# Tuning a helical minibinder against Rpo11

The surface that the binder covered was a long, largely hydrophobic strip formed by two helices, with charged side chains along its rim. It belonged to the DNA-directed RNA polymerase subunit Rpo11 of a Nitrososphaerales archaeon, and its partner was an 86-residue minibinder. All structures and binding effects described here came from computation, so none should be taken as a laboratory result.

Target sequence: MMPNYLSKKDDVLEVRFVNEDIALADILHHELLKDEKVIFAGVAPSHPLLAENKLIIQSKGDPTKILLRSVERALATIKEMLDKTESILGKRGV

Starting binder: NKERKKIKKIIIVIMIQIIAPLLKLILALLKIFEKEGDEEIVKEIEKLAEKYEKKEEELRKEVSDEEYKMGMKIARALYKIFSKNN

The binder's first helix laid Ile12, Met15, Ile19, Leu22, Ile26 and Leu29 along the target's long helix, from Leu89 back to Leu67. Its third helix covered the neighboring surface: Met72 rested on target Ala23, Arg76 and Lys80 formed salt bridges with target Asp26, and Tyr79 spanned both target helices.

Each round made substitutions in the current lead, the best binder so far, beginning with this design.

## Round 1: Leu22 to Met, Leu23 to Arg, Ala28 to Arg, Phe82 to Tyr

This variant was far inferior by the score. It could not be placed reliably on the target, so its contacts were unknown. Leu22 had sat among target Leu24, Val71, Ala74 and Leu75, while Leu23 and Ala28 had grazed target Leu75 and Tyr5. Long, charged arginines may have suited those margins poorly.

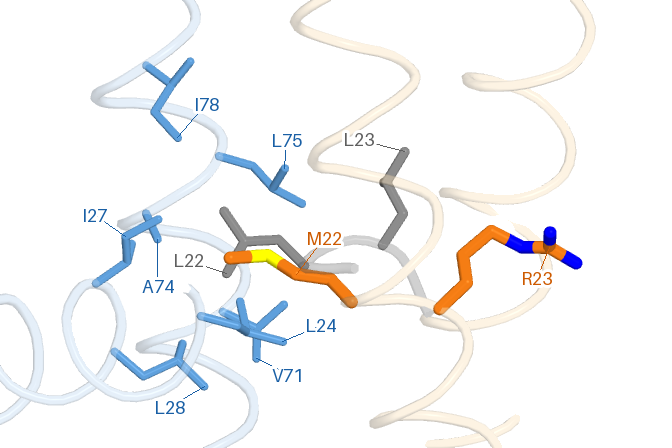
Leu22 to Met and Leu23 to Arg near target Leu24, Val71 and Leu75, with old side chains gray, new ones orange and target residues blue. Throughout, dashed lines are the polar contacts of just the one model drawn; the text counts only contacts that most of the models share.

## Round 2: Ile12 to Ala, Leu22 to Met, Ile32 to Val, Phe82 to Tyr

Predicted binding hardly changed, and the starting design stayed. Met22 kept the leucine's partners, and Tyr82 added a hydrogen bond to target Glu80. Ala12 surrendered most of the isoleucine's packing, and Val32 lost target Thr64, so gains and losses may have cancelled. Tolerance of Met22 and Tyr82 here cast suspicion on the arginines of round 1.

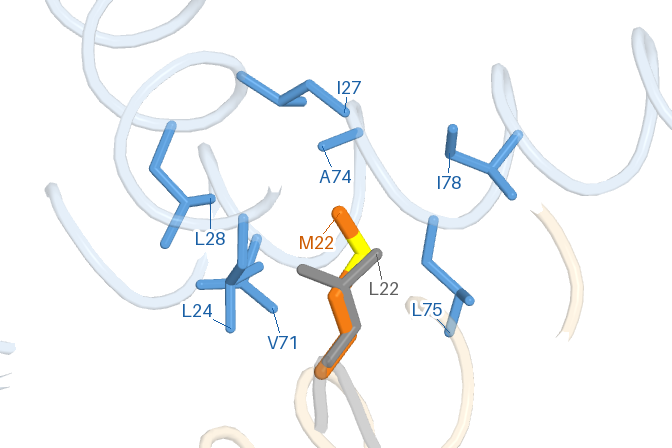
Leu22 to Met among target Leu24, Val71, Ala74 and Leu75.

## Round 3: Lys5 to Met, Lys24 to Met, Leu29 to Phe, Tyr79 to Met

The resulting binder was predicted to bind far more weakly, and no dependable arrangement of the complex emerged. Leu29 had rested on target Leu67 and Leu68, and Tyr79 had combined broad packing with a hydrogen bond to target Glu31. Crowding the first site or losing the ring at the second could have contributed.

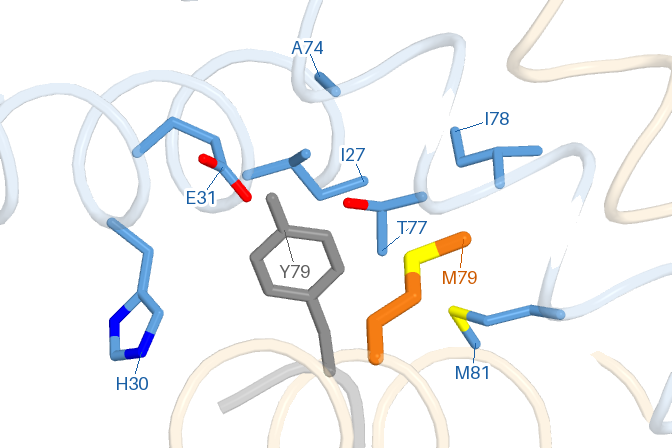
Tyr79 to Met beside target Ile27, His30, Glu31 and Met81.

## Round 4: Lys8 to Met, Ile19 to Met, Leu22 to Tyr, Leu25 to Lys

By the score, this set fell far below the current lead. Tyr22 lost target Val71, Ala74 and Leu75, and Met19 also let go of Leu75. Lys25 traded packing on target Val71 for a salt bridge to target Asp21. That charge pair was probably poor compensation for disturbing the hydrophobic center.

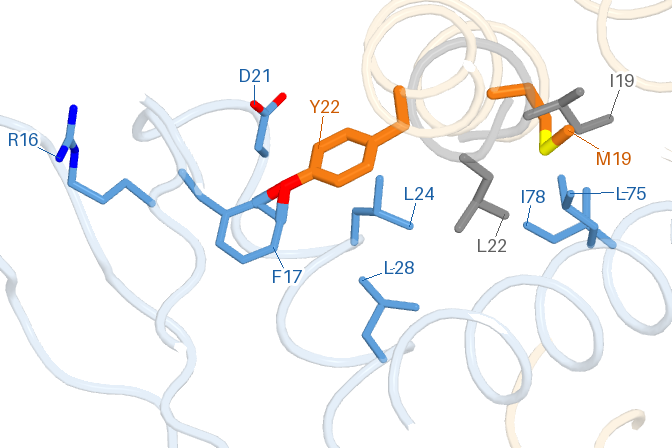
Leu22 to Tyr and Ile19 to Met near target Asp21, Leu24, Leu75 and Ile78.

## Round 5: Ile16 to Asn, Phe82 to Glu

This pair came out about level by the score and was not kept. Asn16 still touched target Leu82. Glu82 retained much of the phenylalanine's packing and formed a salt bridge with target Lys84, but it also lay near target Glu80, where repulsion may have offset the attraction.

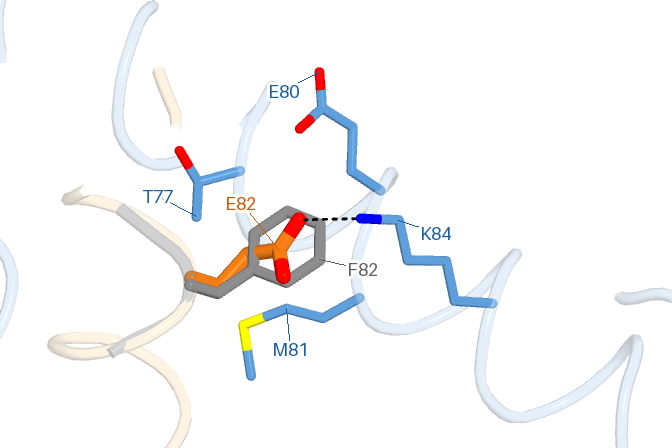
Phe82 to Glu beside target Thr77, Glu80, Met81 and Lys84.

## Round 6: Leu29 to Lys, Lys80 to Thr

Far weaker binding was predicted for these substitutions. Lys29 lay against target Thr64 and Leu68 but lost Leu67, while Thr80 gave up the salt bridge to target Asp26. Placing a charge on a hydrophobic patch was a plausible cost, although the two effects were not separated.

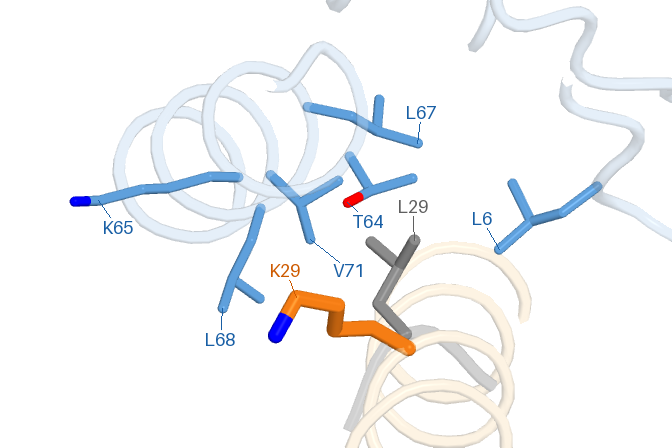
Leu29 to Lys near target Thr64, Leu67 and Leu68.

## Round 7: Ala75 to Val, Phe82 to Tyr

This design was superior by the score and became the current lead, carrying both substitutions forward. Tyr82 preserved the ring's packing on target Thr77, Glu80, Met81 and Lys84 and added a hydrogen bond to Glu80. Val75, like the alanine, only brushed target Met81. Elsewhere, binder Gln17 gained a hydrogen bond to target Asp21. A hydroxyl seemed well suited to the charged rim, but the credit belonged to the pair.

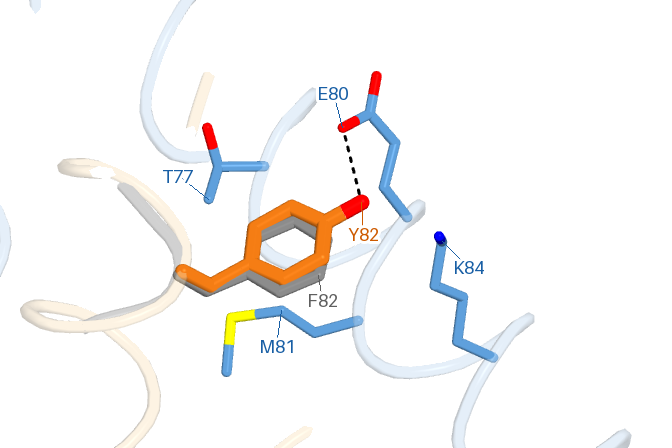
Phe82 to Tyr beside target Thr77, Glu80, Met81 and Lys84.

## Round 8: Lys5 to Glu, Glu44 to Lys

The two charge reversals left predicted binding essentially unchanged and were dropped. Neither position had a persistent target contact in the current lead. Afterward Glu5 merely skimmed target Leu89 and Gly93, and Lys44 remained unengaged, which probably explained the indifference.

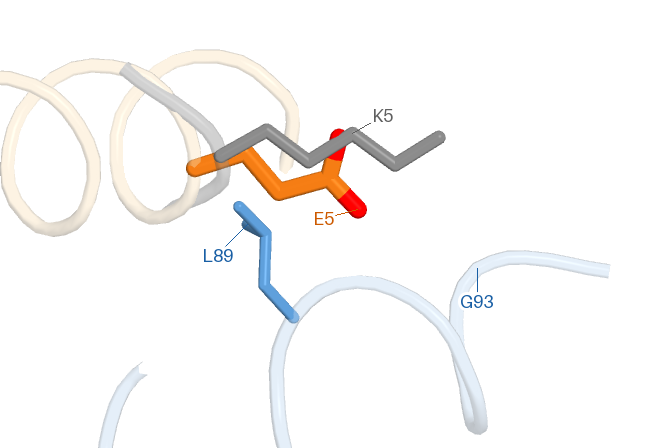
Lys5 to Glu near target Leu89 and Gly93.

## Round 9: Met15 to Leu, Phe33 to Tyr

The variant roughly matched the current lead by the score and did not replace it. Leu15 kept target Met81 and Leu82 and added Ile78. Tyr33 hydrogen-bonded to target Asp62 and the Lys65 backbone but lost Leu68. Such bonds compete with water, which may have limited their value.

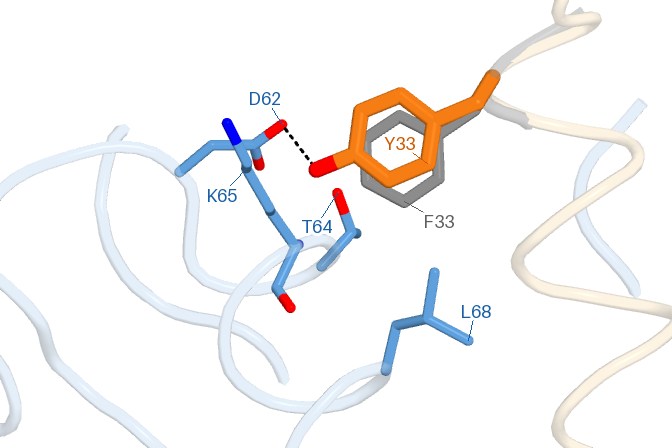
Phe33 to Tyr beside target Asp62, Thr64, Lys65 and Leu68.

## Round 10: Pro21 to Ile, Lys24 to Pro, Phe33 to Trp, Tyr68 to Phe

Together these proved far inferior by the score. The binder shifted on the target: Trp33 left target Lys65 and Leu68 and reached the target's Lys8, while distant binder Ile12 lost target Leu82 and Thr85. Relocating a proline could have changed the bend of the first helix, though the bulky tryptophan was another candidate.

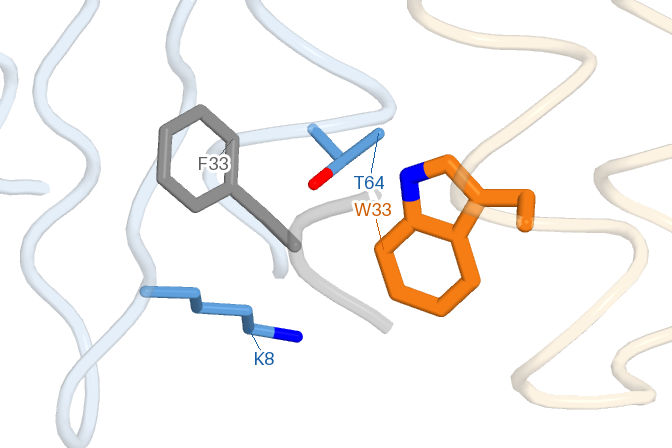
Phe33 to Trp near target Lys8 and Thr64, with the old binder laid onto the new pose.

## Round 11: Met72 to Gln, Lys80 to Arg

This binder was predicted to hold the target far more weakly, and it too moved. Gln72 lost the methionine's contact with target Ala23, and Arg80, although still positive, engaged neither Asp26 nor His30 of the target. The hydrophobic contact at position 72 may have helped seat the third helix.

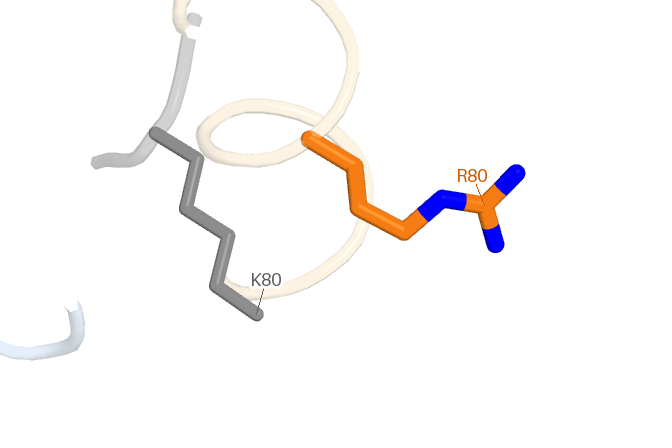
Lys80 to Arg, with the old binder laid onto the new pose and no target residue close enough to draw.

## Round 12: Ile32 to Ala, Tyr52 to His, Lys80 to Gly, Tyr82 to Val

The outcome was inferior by the score. Ala32 lost target Met2 and Thr64, His52 lost a hydrogen bond to target Lys79, Gly80 lost the bridge to target Asp26, and Val82 lost the hydrogen bond to target Glu80. The losses may have accumulated, and glycine could also have loosened the third helix.

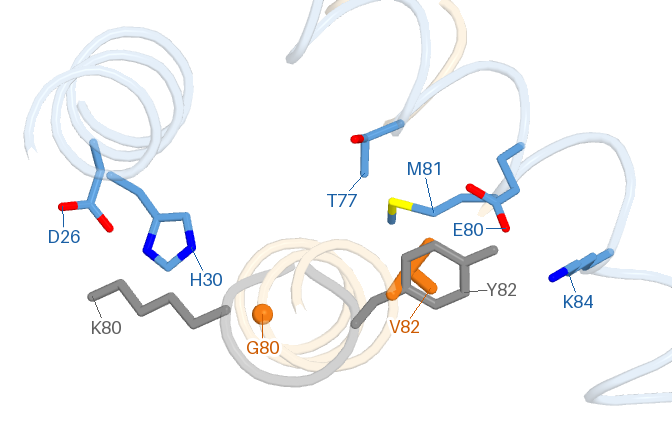
Tyr82 to Val and Lys80 to Gly near target Asp26, His30, Glu80 and Met81.

## Round 13: Lys8 to Pro, Tyr82 to Val

Predicted binding stayed about the same, and the current lead stood. Pro8 had only a light touch on target Leu89, where the lysine had packed. Val82 kept target Thr77 and Met81, and the backbone of binder Ser83 gained a hydrogen bond to target Lys34. Valine alone therefore seemed unlikely to explain round 12.

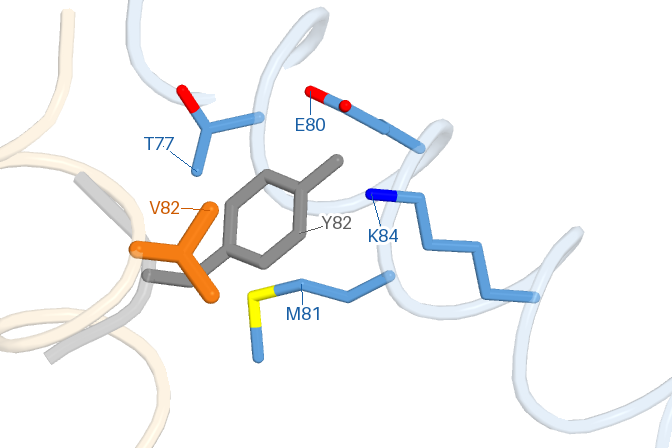
Tyr82 to Val beside target Thr77, Glu80, Met81 and Lys84.

## Round 14: Arg4 to Phe, Gln17 to Lys, Phe33 to Tyr, Tyr79 to Ile

The score showed no real difference, so none was retained. Phe4 reached target Leu89, Lys17 turned a hydrogen bond with target Asp21 into a salt bridge, and Tyr33 again bonded to target Asp62. Ile79 kept target Ile27 and Met81 but lost several contacts, including the hydrogen bond to Glu31. Tyr79 was thus replaceable here, perhaps because the other gains compensated.

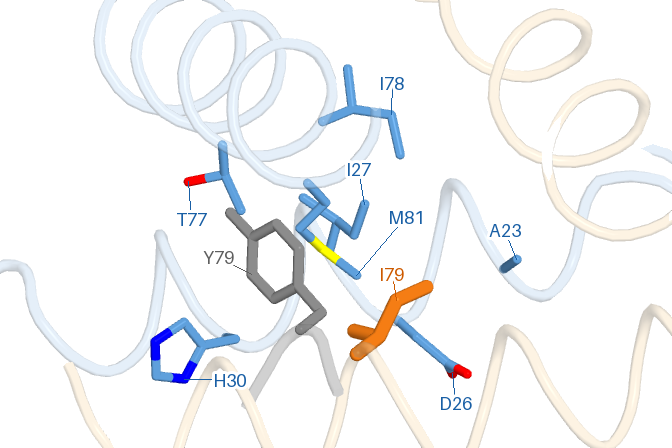
Tyr79 to Ile near target Ala23, Asp26, Ile27 and Met81.

## Round 15: Lys8 to Asn, Leu30 to Lys, Ile32 to Val, Arg76 to Ala

This combination was predicted to bind far more weakly, with no trustworthy placement on the target. Alanine could not reproduce the salt bridge from Arg76 to target Asp26, and Lys30 put a charge where leucine had grazed target Leu68. These were the likelier causes, since Val32 and a change at position 8 had been tolerated before.

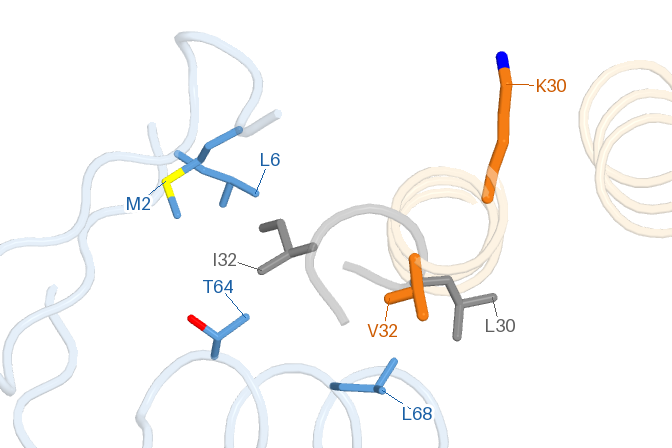
Ile32 to Val and Leu30 to Lys near target Met2, Thr64 and Leu68, with the variant laid onto the earlier design's pose.

## Round 16: Gln17 to Lys, Tyr82 to Val

By the score this was a near tie, and the current lead remained. Lys17 paired with target Glu20, whereas the glutamine had bonded to Asp21. Val82 again held only target Thr77 and Met81. Both positions appeared able to accept different side chains at little net cost.

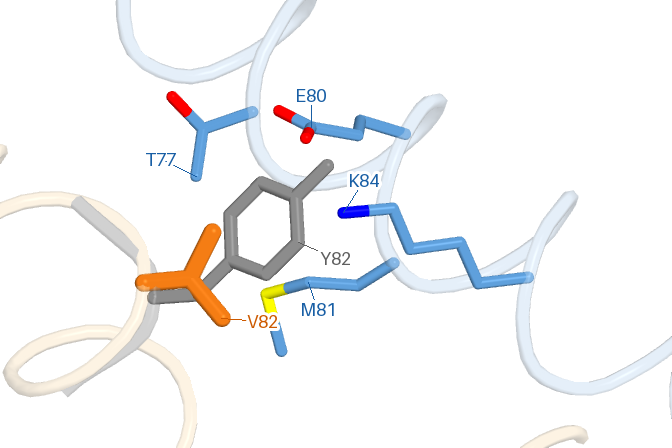
Tyr82 to Val with target Thr77, Glu80, Met81 and Lys84.

## Round 17: Asn1 to Trp, Lys8 to Leu

Neither tighter nor weaker binding was predicted, and the pair was set aside. Trp1, like the asparagine, found no lasting partner. Leu8 kept target Leu89 and added Thr85, but binder Arg4 came close to target Arg92, and the like charges may have offset that packing.

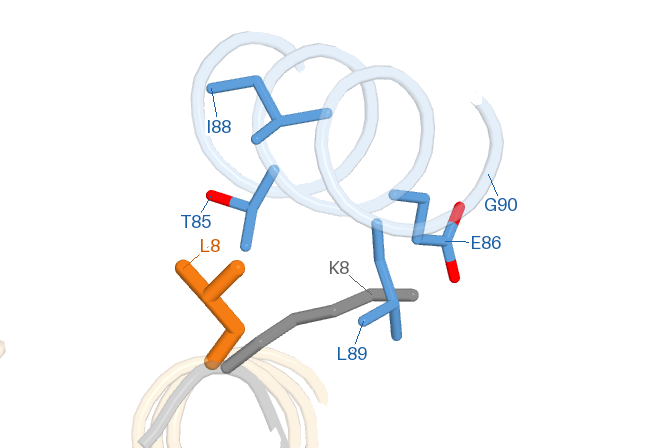
Lys8 to Leu near target Thr85, Ile88 and Leu89.

## Round 18: Lys8 to Leu, Gln17 to Lys, Phe33 to Leu, Lys80 to Ala

This variant was predicted to bind more tightly, and all four substitutions entered the current lead. Leu8 covered target Thr85 and Leu89, Lys17 bridged to target Asp21, and Leu33 kept target Thr64 and Lys65 while releasing Leu68. Ala80 gave up the bridge to target Asp26, which binder Arg76 still held.

Leu8 and Lys17 had each appeared in neutral rounds, so the gain may have needed the combination, perhaps aided by alanine's preference for helices. Because Lys80 proved dispensable here, Lys29 and Gln72 became the stronger suspects in rounds 6 and 11.

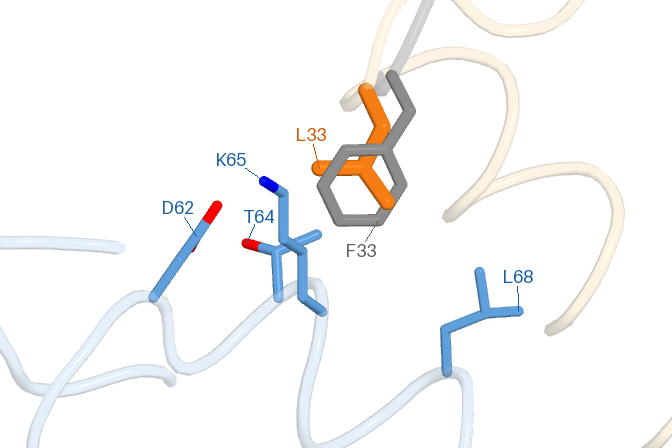
Phe33 to Leu beside target Asp62, Thr64, Lys65 and Leu68.

## Round 19: Lys5 to Glu, Lys84 to Pro

The pair was about equal to the current lead by the score and was not adopted. Glu5 kept target Leu89 and added a salt bridge to Arg92. Pro84 brushed target His30 and Lys34, where the lysine had made no stable contact, and binder Ser83 gained hydrogen bonds. The contacts did not explain why these additions brought no benefit.

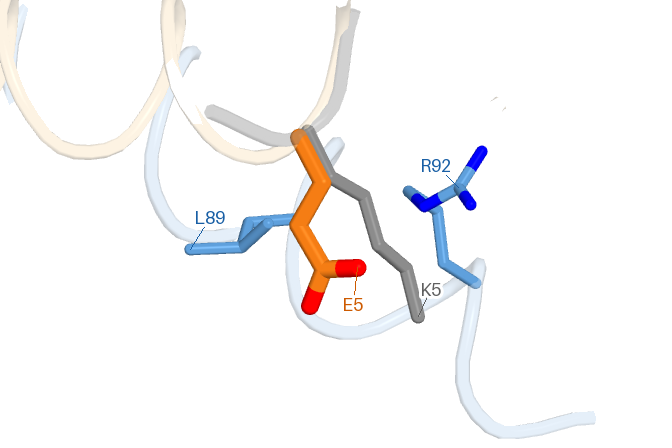
Lys5 to Glu beside target Leu89 and Arg92.

## The resulting design and what the target favored

The best design came from round 18 and was far superior to the start by the score, with a confidently predicted interface. It carried Lys8 to Leu, Gln17 to Lys, Phe33 to Leu, Ala75 to Val, Lys80 to Ala and Phe82 to Tyr.

Final binder: NKERKKILKIIIVIMIKIIAPLLKLILALLKILEKEGDEEIVKEIEKLAEKYEKKEEELRKEVSDEEYKMGMKIVRALYAIYSKNN

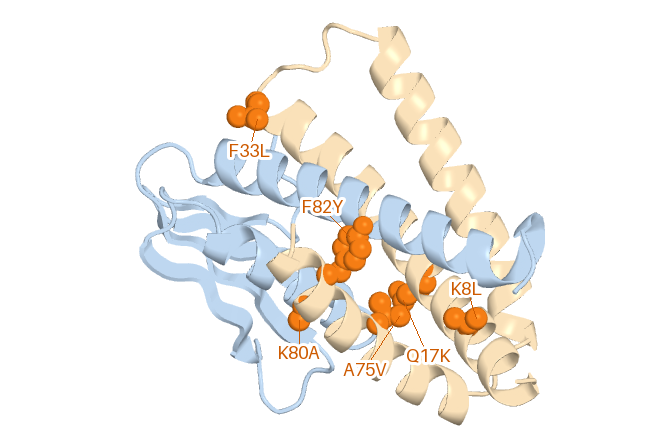
The whole final complex, with the target pale blue, the binder pale orange and side chains that differ from the start as orange spheres.

Above all, the predictions favored a continuous aliphatic face on the binder's first helix. Positions 8, 12, 15 and 16 covered the target from Met81 to Leu89, positions 18, 19 and 22 filled the center around target Leu24, Leu75 and Ile78, and positions 25, 26, 29, 32 and 33 continued from target Val71 to Thr64. Leucine or methionine fitted position 22, and only leucine fared well at 29.

On the third helix, the favored designs kept Met72 against target Ala23, Arg76 paired with target Asp26, and a substantial hydrophobic side chain at 79, either tyrosine or, in one combination, isoleucine. The rim was more permissive: the best design had lysine at 17 facing target Asp21, alanine at 80 and tyrosine at 82 facing target Glu80, but each position tolerated alternatives.

The warnings were inferences from combined substitutions. The predictions disfavored designs with charges in or beside the hydrophobic face, large rings at 22 or 29, a relocated proline in the middle of the first helix, or the loss of Met72 or Arg76. Extra polar contacts at the edges seldom improved predicted binding, and gains came only where the central packing stayed intact.